# Mutating a minibinder against Gar1

## The starting design

The starting design is a helical minibinder of 94 residues, modelled against Gar1, an H/ACA RNA-protein complex protein from unclassified Candidatus Bathyarchaeota. Every structure here is predicted, and each verdict on binding is computed from those structures, not measured.

Target: MRRIGKVLHVTKAGDIVVRSGSGPPPRIGDKVFGPDLEEVGIISDVFGPVSSPYLAVRPLVDDPSRLVGKVLYVRRGRRWRRG

Starting binder: SALWERYLAEAEREVMRKFVDVLANNQEELREMARRYRDTPNGREALAALEGREVSEAEREALVEKYLWPEFRRDYAHGAPMQTRAFQRARAAQ

Backbone model:
Amino acid sequence: MRRIGKVLHVTKAGDIVVRSGSGPPPRIGDKVFGPDLEEVGIISDVFGPVSSPYLAVRPLVDDPSRLVGKVLYVRRGRRWRRG
Amino acid sequence: SALWERYLAEAEREVMRKFVDVLANNQEELREMARRYRDTPNGREALAALEGREVSEAEREALVEKYLWPEFRRDYAHGAPMQTRAFQRARAAQ
Repeated sequence: MRRIGKVLHVTKAGDIVVRSGSGPPPRIGDKVFGPDLEEVGIISDVFGPVSSPYLAVRPLVDDPSRLVGKVLYVRRGRRWRRG
Repeated sequence: SALWERYLAEAEREVMRKFVDVLANNQEELREMARRYRDTPNGREALAALEGREVSEAEREALVEKYLWPEFRRDYAHGAPMQTRAFQRARAAQ
């Protein structure tokens, strides 16, 4: 699991917003996991500054507001550029 | 084509709404974004407006739209990934 960042807020439409940390941003469609490594949502958008974009996460949990201030995770991707 | 241009305009408005929403709902995040652009006149205006005080959500929305959206739009246009859902939809409409 790789840390993607801390939840900033939940939009009025119910989407979770995360500011991405260091490293490559996740892709739209990637599964997102909470602090206990439970699946909490799916990346639905990447927007904001190119070097540290915001991530929108469509929640798969009933009360995404519980995640505000928590760190979220994605699975580690394969490295393509070694070849 | 006029359809493609309308789709791009709609995609840009969707991105702007998300950008404004994030920053209007978190003054520390707004301050950090303004600090990112502190080398521009717009970023300096936003920082000055936030100096030493909390501002209302409506004021934060106005600051973002007036001073930070133009800077973000410029960055987005030059290096924006085609990952953004709004732009992916616009691209698919070509």

From binder helix 1, Lys18 forms a salt bridge with target Asp45, Asp21 hydrogen-bonds to target His9, and Val22 rests against target His9, Val17, Phe47 and Tyr54. From helix 2, Glu29 and Glu32 pair with target Arg19, while Met33 and Arg36 meet target Pro49 in a loop. Binder Phe72 also touches that loop, and Arg85 in helix 5 makes a backbone hydrogen bond with target Asp45.

All mutations are in the binder. Each mutant is built from, and compared with, the template, meaning the best design so far.

## Glu32 to Gly, Met33 to Ala, Arg36 to Leu

This mutant is predicted to bind worse and cannot be placed reliably. The original helix 2 side chains supplied a salt bridge to target Arg19, packing against Pro49 and Tyr54, and a hydrogen bond to Ser51. Removing so much together probably loosens the helix's hold.

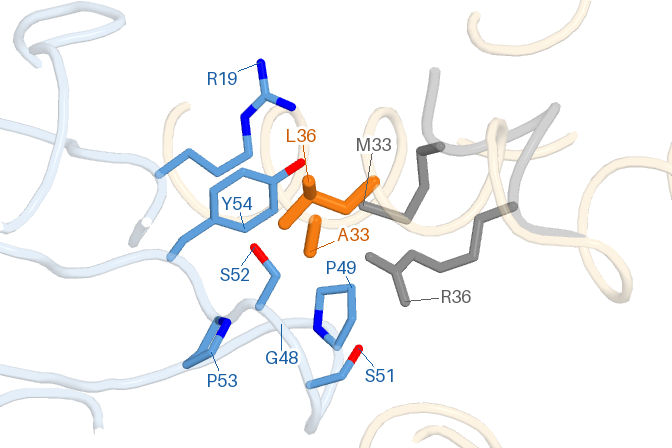
Arg36 to Leu and Met33 to Ala on the template's pose near target Pro49 and Tyr54, with old side chains gray, new ones orange and target residues blue. The close-ups each come from a single predicted structure, whose polar contacts are dashed; the description keeps to bonds found in a majority of the models.

## Asp21 to Glu, Glu65 to Arg

Predicted binding is essentially unchanged, so the template stays. The longer Glu21 keeps the hydrogen bond to target His9 and reaches Thr11 and Lys12, but binder Val22 loses His9. Position 65 makes no lasting contact either way.

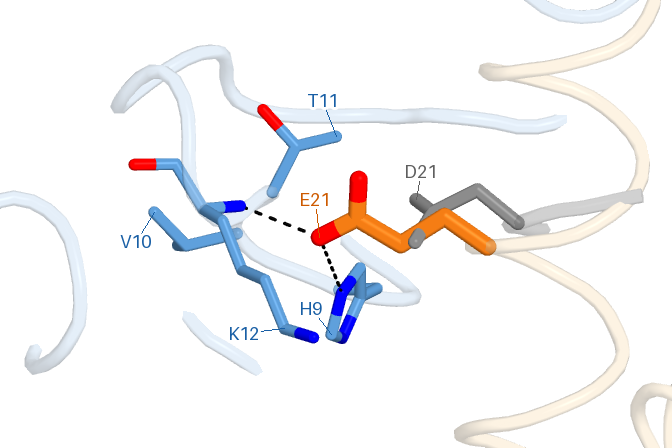
Asp21 to Glu beside target His9, Thr11 and Lys12.

## Phe19 to Leu, Glu32 to Arg

The pair gives a predicted gain and becomes the template. Binder Phe19 only grazed target Phe47, whereas the smaller Leu packs against Phe47, Gly48 and Tyr54, suggesting a better fit. Arg32 trades a salt bridge with target Arg19 for like-charge packing, adding a hydrogen bond to target Ser52. Neither mutation can be credited alone.

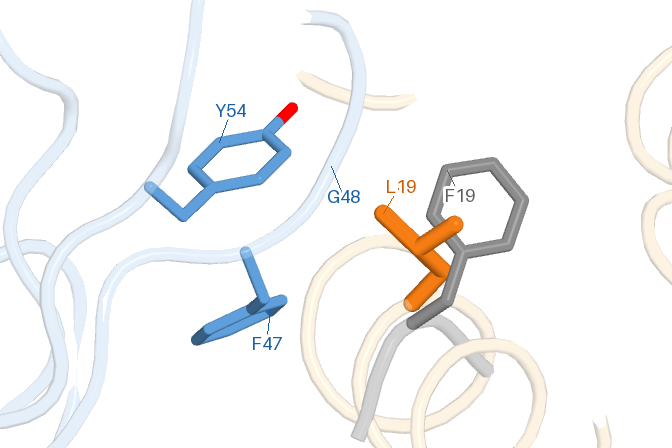
Phe19 to Leu beside target Phe47, Gly48 and Tyr54.

## Ala80 to Glu, Thr84 to Ser, Gln88 to Arg

This mutant is expected to be a stronger binder, and all three mutations carry forward. Gln88 in helix 5 scarcely reached the target; Arg88, long and positive, pairs with target Asp45 and hydrogen-bonds to the Val46 backbone. In the preceding loop, position 84 exchanges a hydrogen bond to target Asp45 for contact with Phe47, and binder Gln83 settles against target Phe47, Gly48 and Val50. Glu80 makes no stable contact.

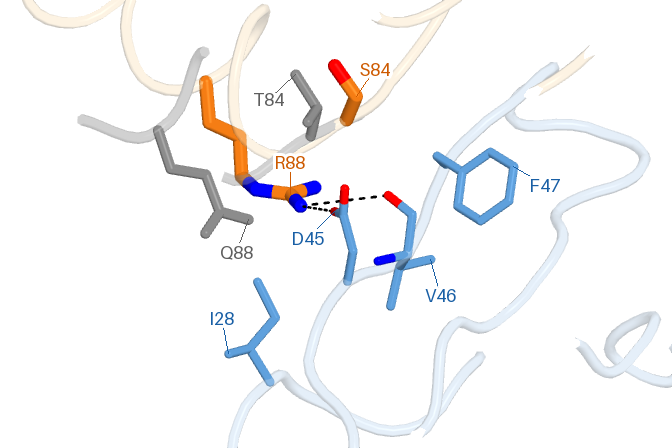
Thr84 to Ser and Gln88 to Arg near target Asp45, Val46 and Phe47.

## Lys18 to Glu, Asn26 to Tyr

Predicted binding is much weaker. Glu18 still touches target Phe47, but puts a negative charge beside Asp45 where there was a salt bridge. Repulsion plausibly outweighs the new contacts that Tyr26, in a binder loop, makes with target Leu8 and His9.

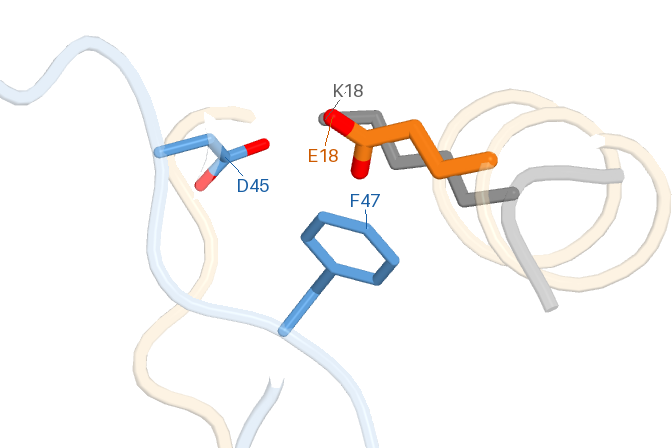
Lys18 to Glu beside target Asp45 and Phe47.

## Asn26 to Tyr, Arg32 to Phe, Gln83 to Met

The result is a poorer predicted binder, in a shifted pose. Phe32 touches target Arg19 but cannot hydrogen-bond to Ser52. Met83 loses Gln's packing and its backbone bond to target Gly48, while Tyr26 only brushes target Leu8.

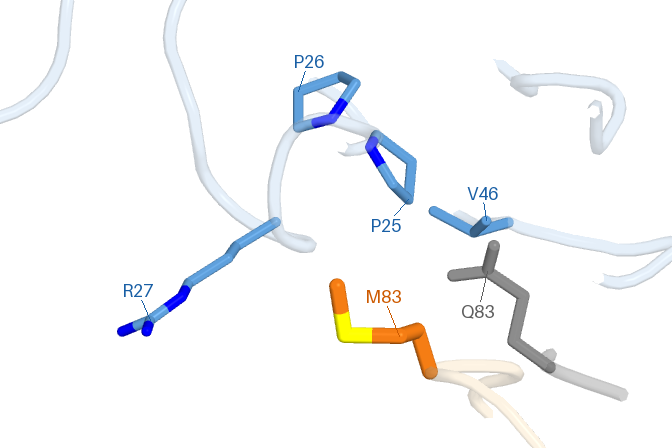
Gln83 to Met near target Arg27 and Val46, with the template laid onto the new pose.

## Arg32 to Glu, Arg88 to Ala

These mutations bring a predicted loss. Glu32 hardly touches target Arg19, so the original salt bridge does not return despite the opposite charges. Ala88 is too short for Arg's bonds to target Asp45 and Val46.

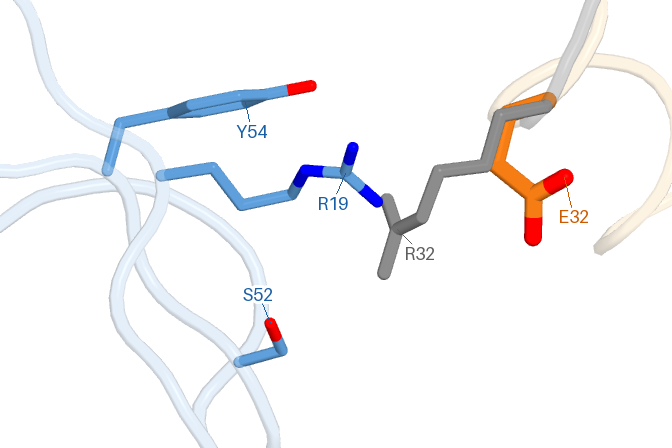
Arg32 to Glu near target Arg19, Ser52 and Tyr54.

## Leu19 to Phe, Asp21 to Arg, Arg88 to Trp

This mutant is predicted to bind far worse, with no dependable pose. It replaces the Leu fitted against target Phe47 and Tyr54, the Asp bonded to His9 and the Arg paired with Asp45. Any of these bulkier substitutes could be responsible.

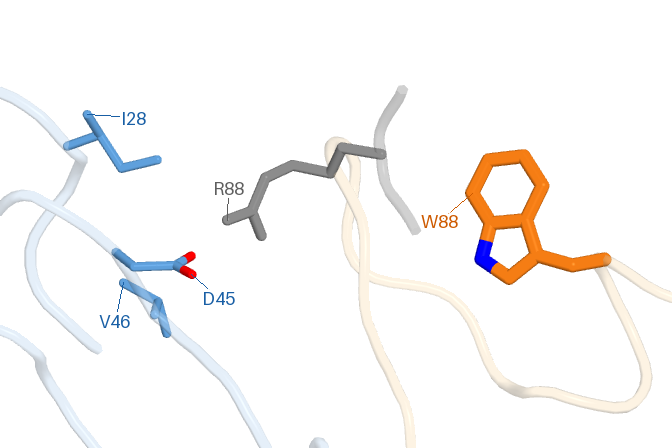
Arg88 to Trp on the template's pose, near target Ile28, Asp45 and Val46.

## Lys18 to Asn, Glu29 to Thr, Gln83 to Asn

A large predicted loss follows, and the binder's position is uncertain. Short, neutral residues replace the partners of target Asp45 and Arg19, ruling out both salt bridges. Asn83 also has less reach than the Gln that lay against target Val46, Phe47 and Val50.

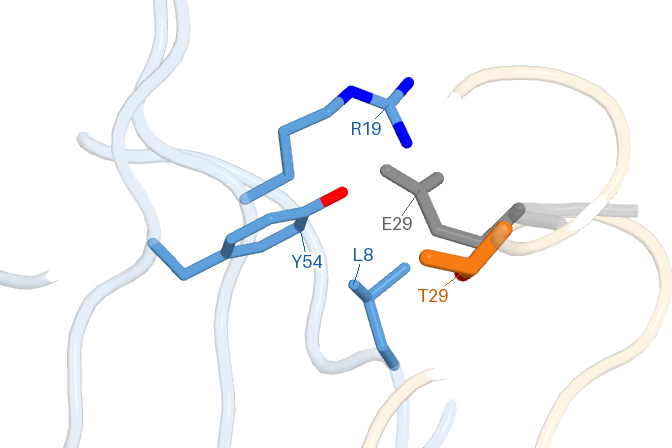
Glu29 to Thr on the template's pose, near target Leu8, Arg19 and Tyr54.

## Glu29 to Trp, Met82 to Trp, Arg85 to His

Expected to be a much weaker binder, this mutant has no convincing placement. Trp29 cannot reproduce Glu's salt bridge to target Arg19, and Trp82 may crowd target Gly48 and Pro49, where Met fitted. Arg85 bonded through the backbone, so the effect of His is unclear.

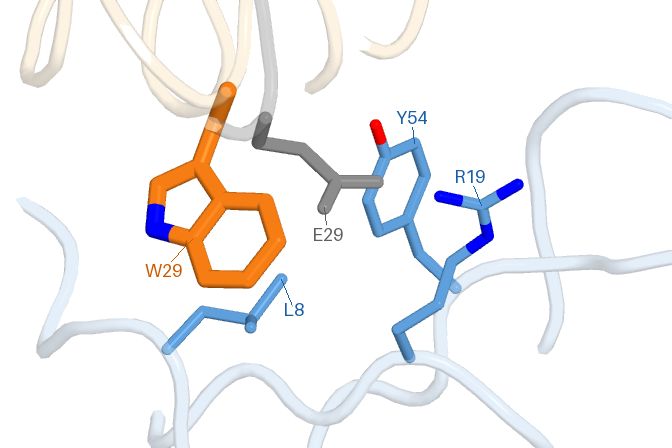
Glu29 to Trp near target Leu8, Arg19 and Tyr54.

## Ser84 to Phe, Arg88 to Met

Predicted binding is weaker, and the pose moves. Ser84 touched target Phe47 and Arg88 bonded to Asp45 and Val46, but neither replacement keeps a lasting contact. Added hydrophobic surface apparently does not substitute for those interactions.

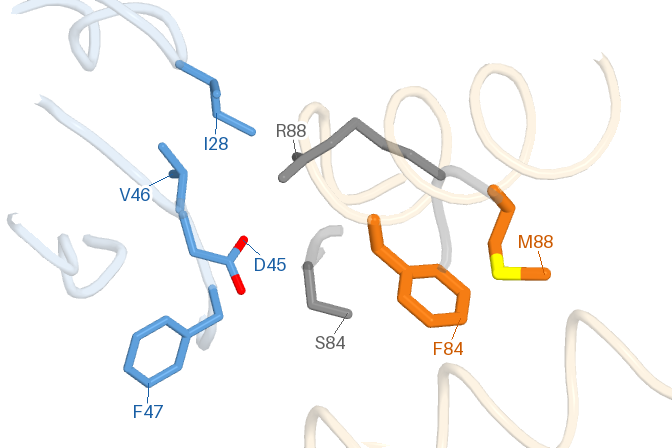
Ser84 to Phe and Arg88 to Met near target Asp45, Val46 and Phe47.

## Leu19 to Ala, Asp21 to Glu, Gln83 to Leu

This is a far poorer predicted binder. Ala19 loses target Tyr54 and only skims Phe47, probably leaving a hydrophobic gap. Glu21 bonds to the target's Lys12 backbone instead of His9, and Leu83 retains only target Val46 and Val50. Binder Arg88 also loses its salt bridge.

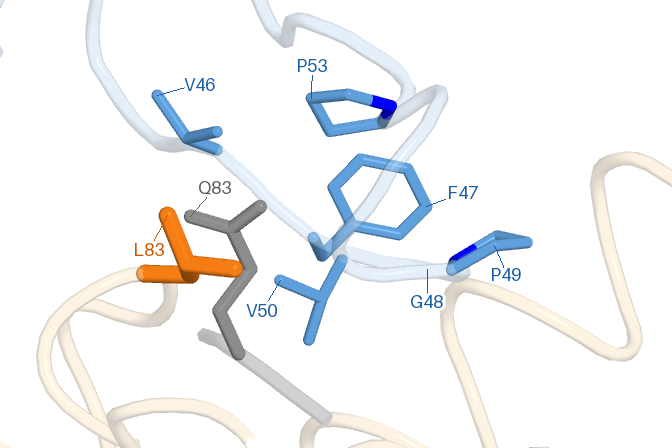
Gln83 to Leu beside target Val46, Phe47 and Val50.

## Asp21 to Asn, Met82 to Val

The mutant is predicted to bind worse. Asn21 keeps the hydrogen bond to target His9, though without a charge. The shorter Val82 touches target Gly48 but loses Pro49, and binder residues 83 and 84 leave target Phe47, suggesting a less snug loop.

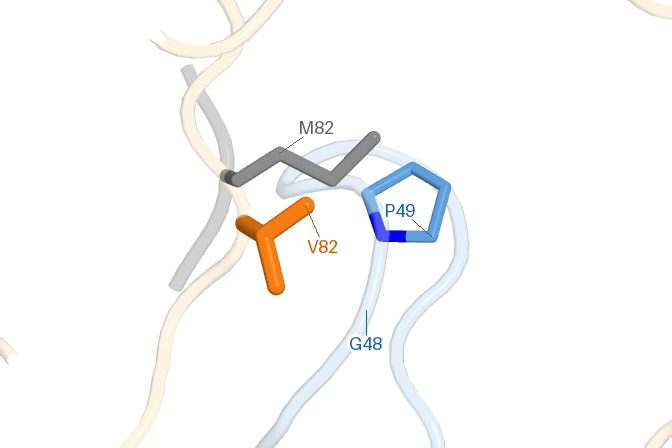
Met82 to Val beside target Gly48 and Pro49.

## Asn25 to His, Glu29 to Arg, Arg85 to Gln

The predicted loss is large, and the binder shifts. His25 and Gln85 preserve the contacts with target His9 and Asp45. Arg29, however, abandons target Arg19 and Tyr54, keeping Leu8 and bonding to His9. That charge reversal is the likeliest cause.

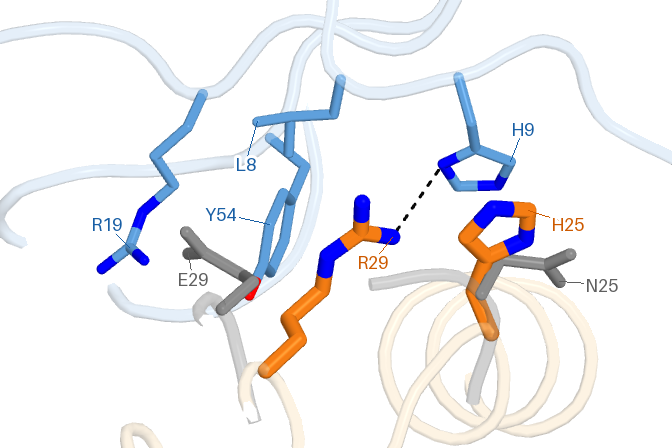
Glu29 to Arg and Asn25 to His near target Leu8, His9, Arg19 and Tyr54.

## Asp21 to Leu, Arg36 to Met, Arg88 to Ile

Here predicted binding is weaker. These nonpolar side chains cannot make the old bonds to target His9, Ser51, Asp45 and Val46, and they gain almost no packing in return.

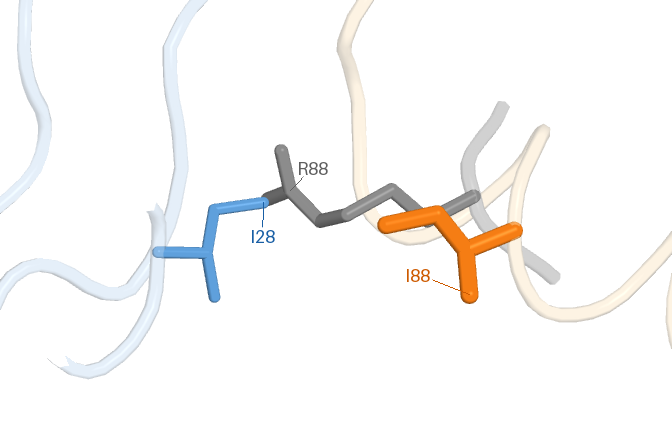
Arg88 to Ile near target Ile28, with the template laid onto the new pose.

## Lys18 to Glu, Gln83 to Met

This pair is expected to make a much weaker binder. Glu18 again faces target Asp45, strengthening the case for repulsion. Met83 loses Gln's packing, and its backbone bond moves from target Gly48 to Phe47.

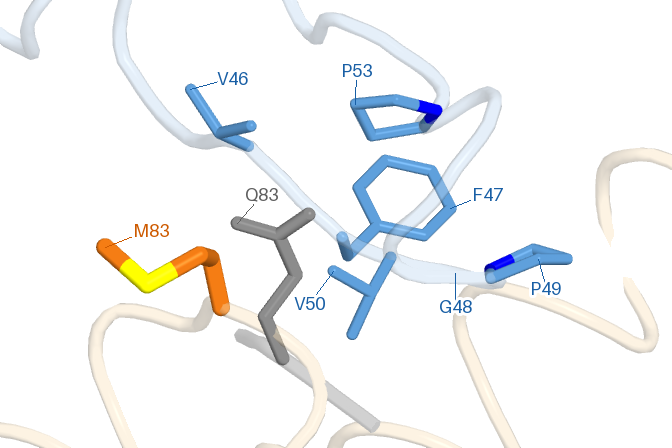
Gln83 to Met along target Val46 to Val50.

## Arg36 to Lys, Gln83 to Phe, Ser84 to Ala

Predicted binding holds about level, and the template is retained. Lys36 preserves the hydrogen bond to target Ser51 and adds Pro49. Positions 83 and 84 lose contact as the pose shifts, but binder Phe72 and Tyr76 engage target Pro49 and Gly48, perhaps compensating.

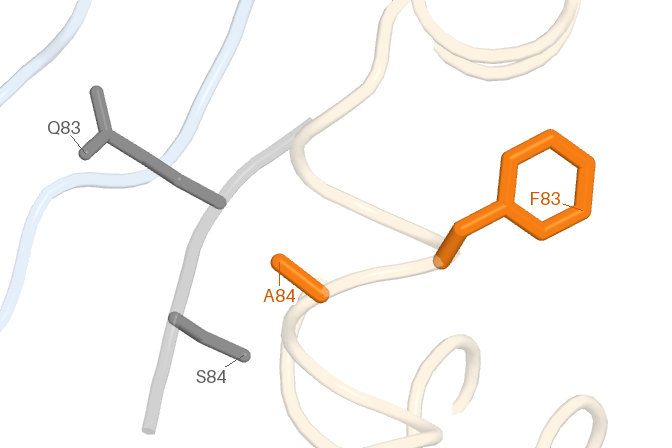
Gln83 to Phe and Ser84 to Ala, with the template laid onto the new pose.

## Val15 to Leu, Ala58 to Glu

A better predicted binder results and takes over as template. Val15 in helix 1 had no stable contact, while the longer Leu reaches target Phe47, plausibly extending the hydrophobic patch. Position 58 in helix 4 stays out of contact, though an indirect contribution is possible.

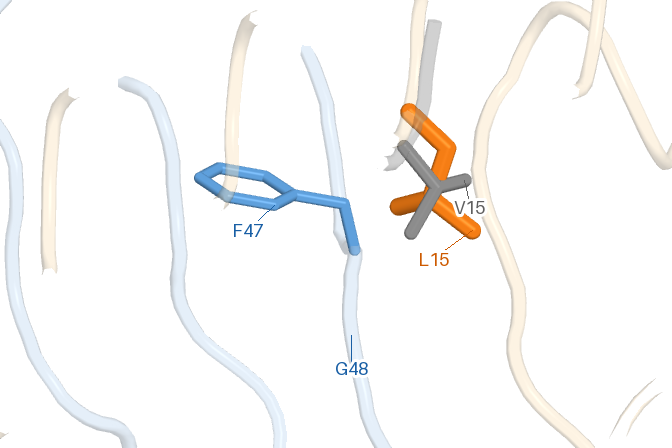
Val15 to Leu beside target Phe47 and Gly48.

## Arg17 to Glu, Lys18 to Arg, Met33 to Arg

This mutant is predicted to bind better and is kept. Arg18 maintains the contacts with target Asp45 and Phe47. Position 33 gives up target Pro49 but still packs against Tyr54, and Arg adds hydrogen bonds to Tyr54 and Ser52 that Met could not donate. Binder Glu80 now bonds to target Ser51, while position 17 remains out of contact.

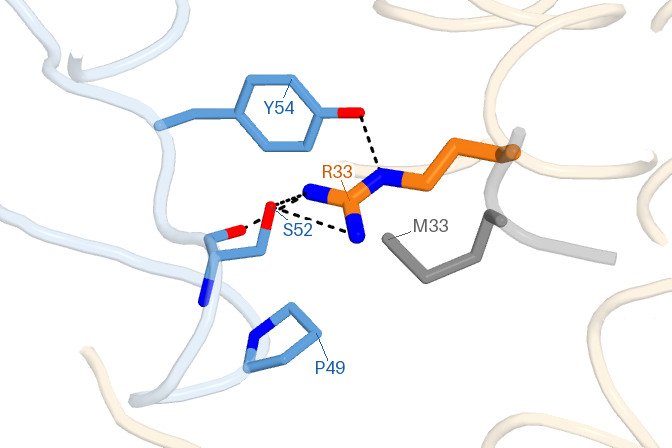
Met33 to Arg near target Pro49, Ser52 and Tyr54.

## The final design

This last template is the best overall, a far better predicted binder than the start, with a confidently modelled interface.

Final binder: SALWERYLAEAERELMERLVDVLANNQEELRRRARRYRDTPNGREALAALEGREVSEEEREALVEKYLWPEFRRDYAHGEPMQSRAFRRARAAQ

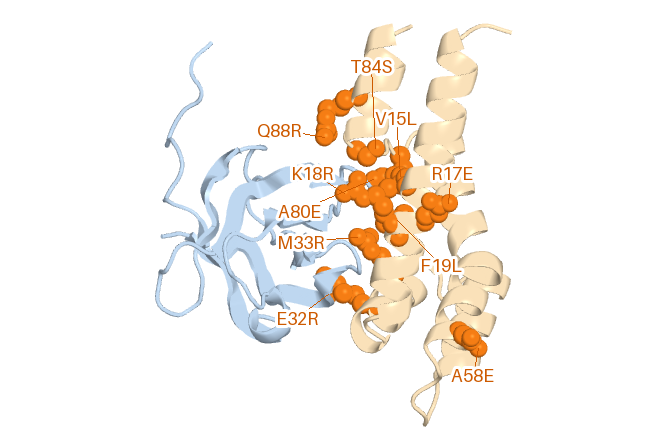
The final complex, with target pale blue, binder pale orange and side chains that differ from the start as orange spheres.

## What the target wants

The predictions favor aliphatic side chains around target Phe47 and Tyr54, supplied by binder Leu15, Leu19 and Val22. Around this patch they favor matched charges: Lys or Arg at binder position 18 and Arg88 for target Asp45, and Glu29 for target Arg19. Binder Asp21 suits target His9, and Arg33 suits target Ser52 and Tyr54. Binder Met82, Gln83 and Ser84 follow the target from Val46 to Val50, although a shifted pose can do without those contacts.

The predictions argue against an acid at binder position 18, losing the acid at 29, shrinking 19 to Ala, and nonpolar residues at 21 or 88. Because the mutations came in groups, these preferences are inferences, firmest where several mutants agree.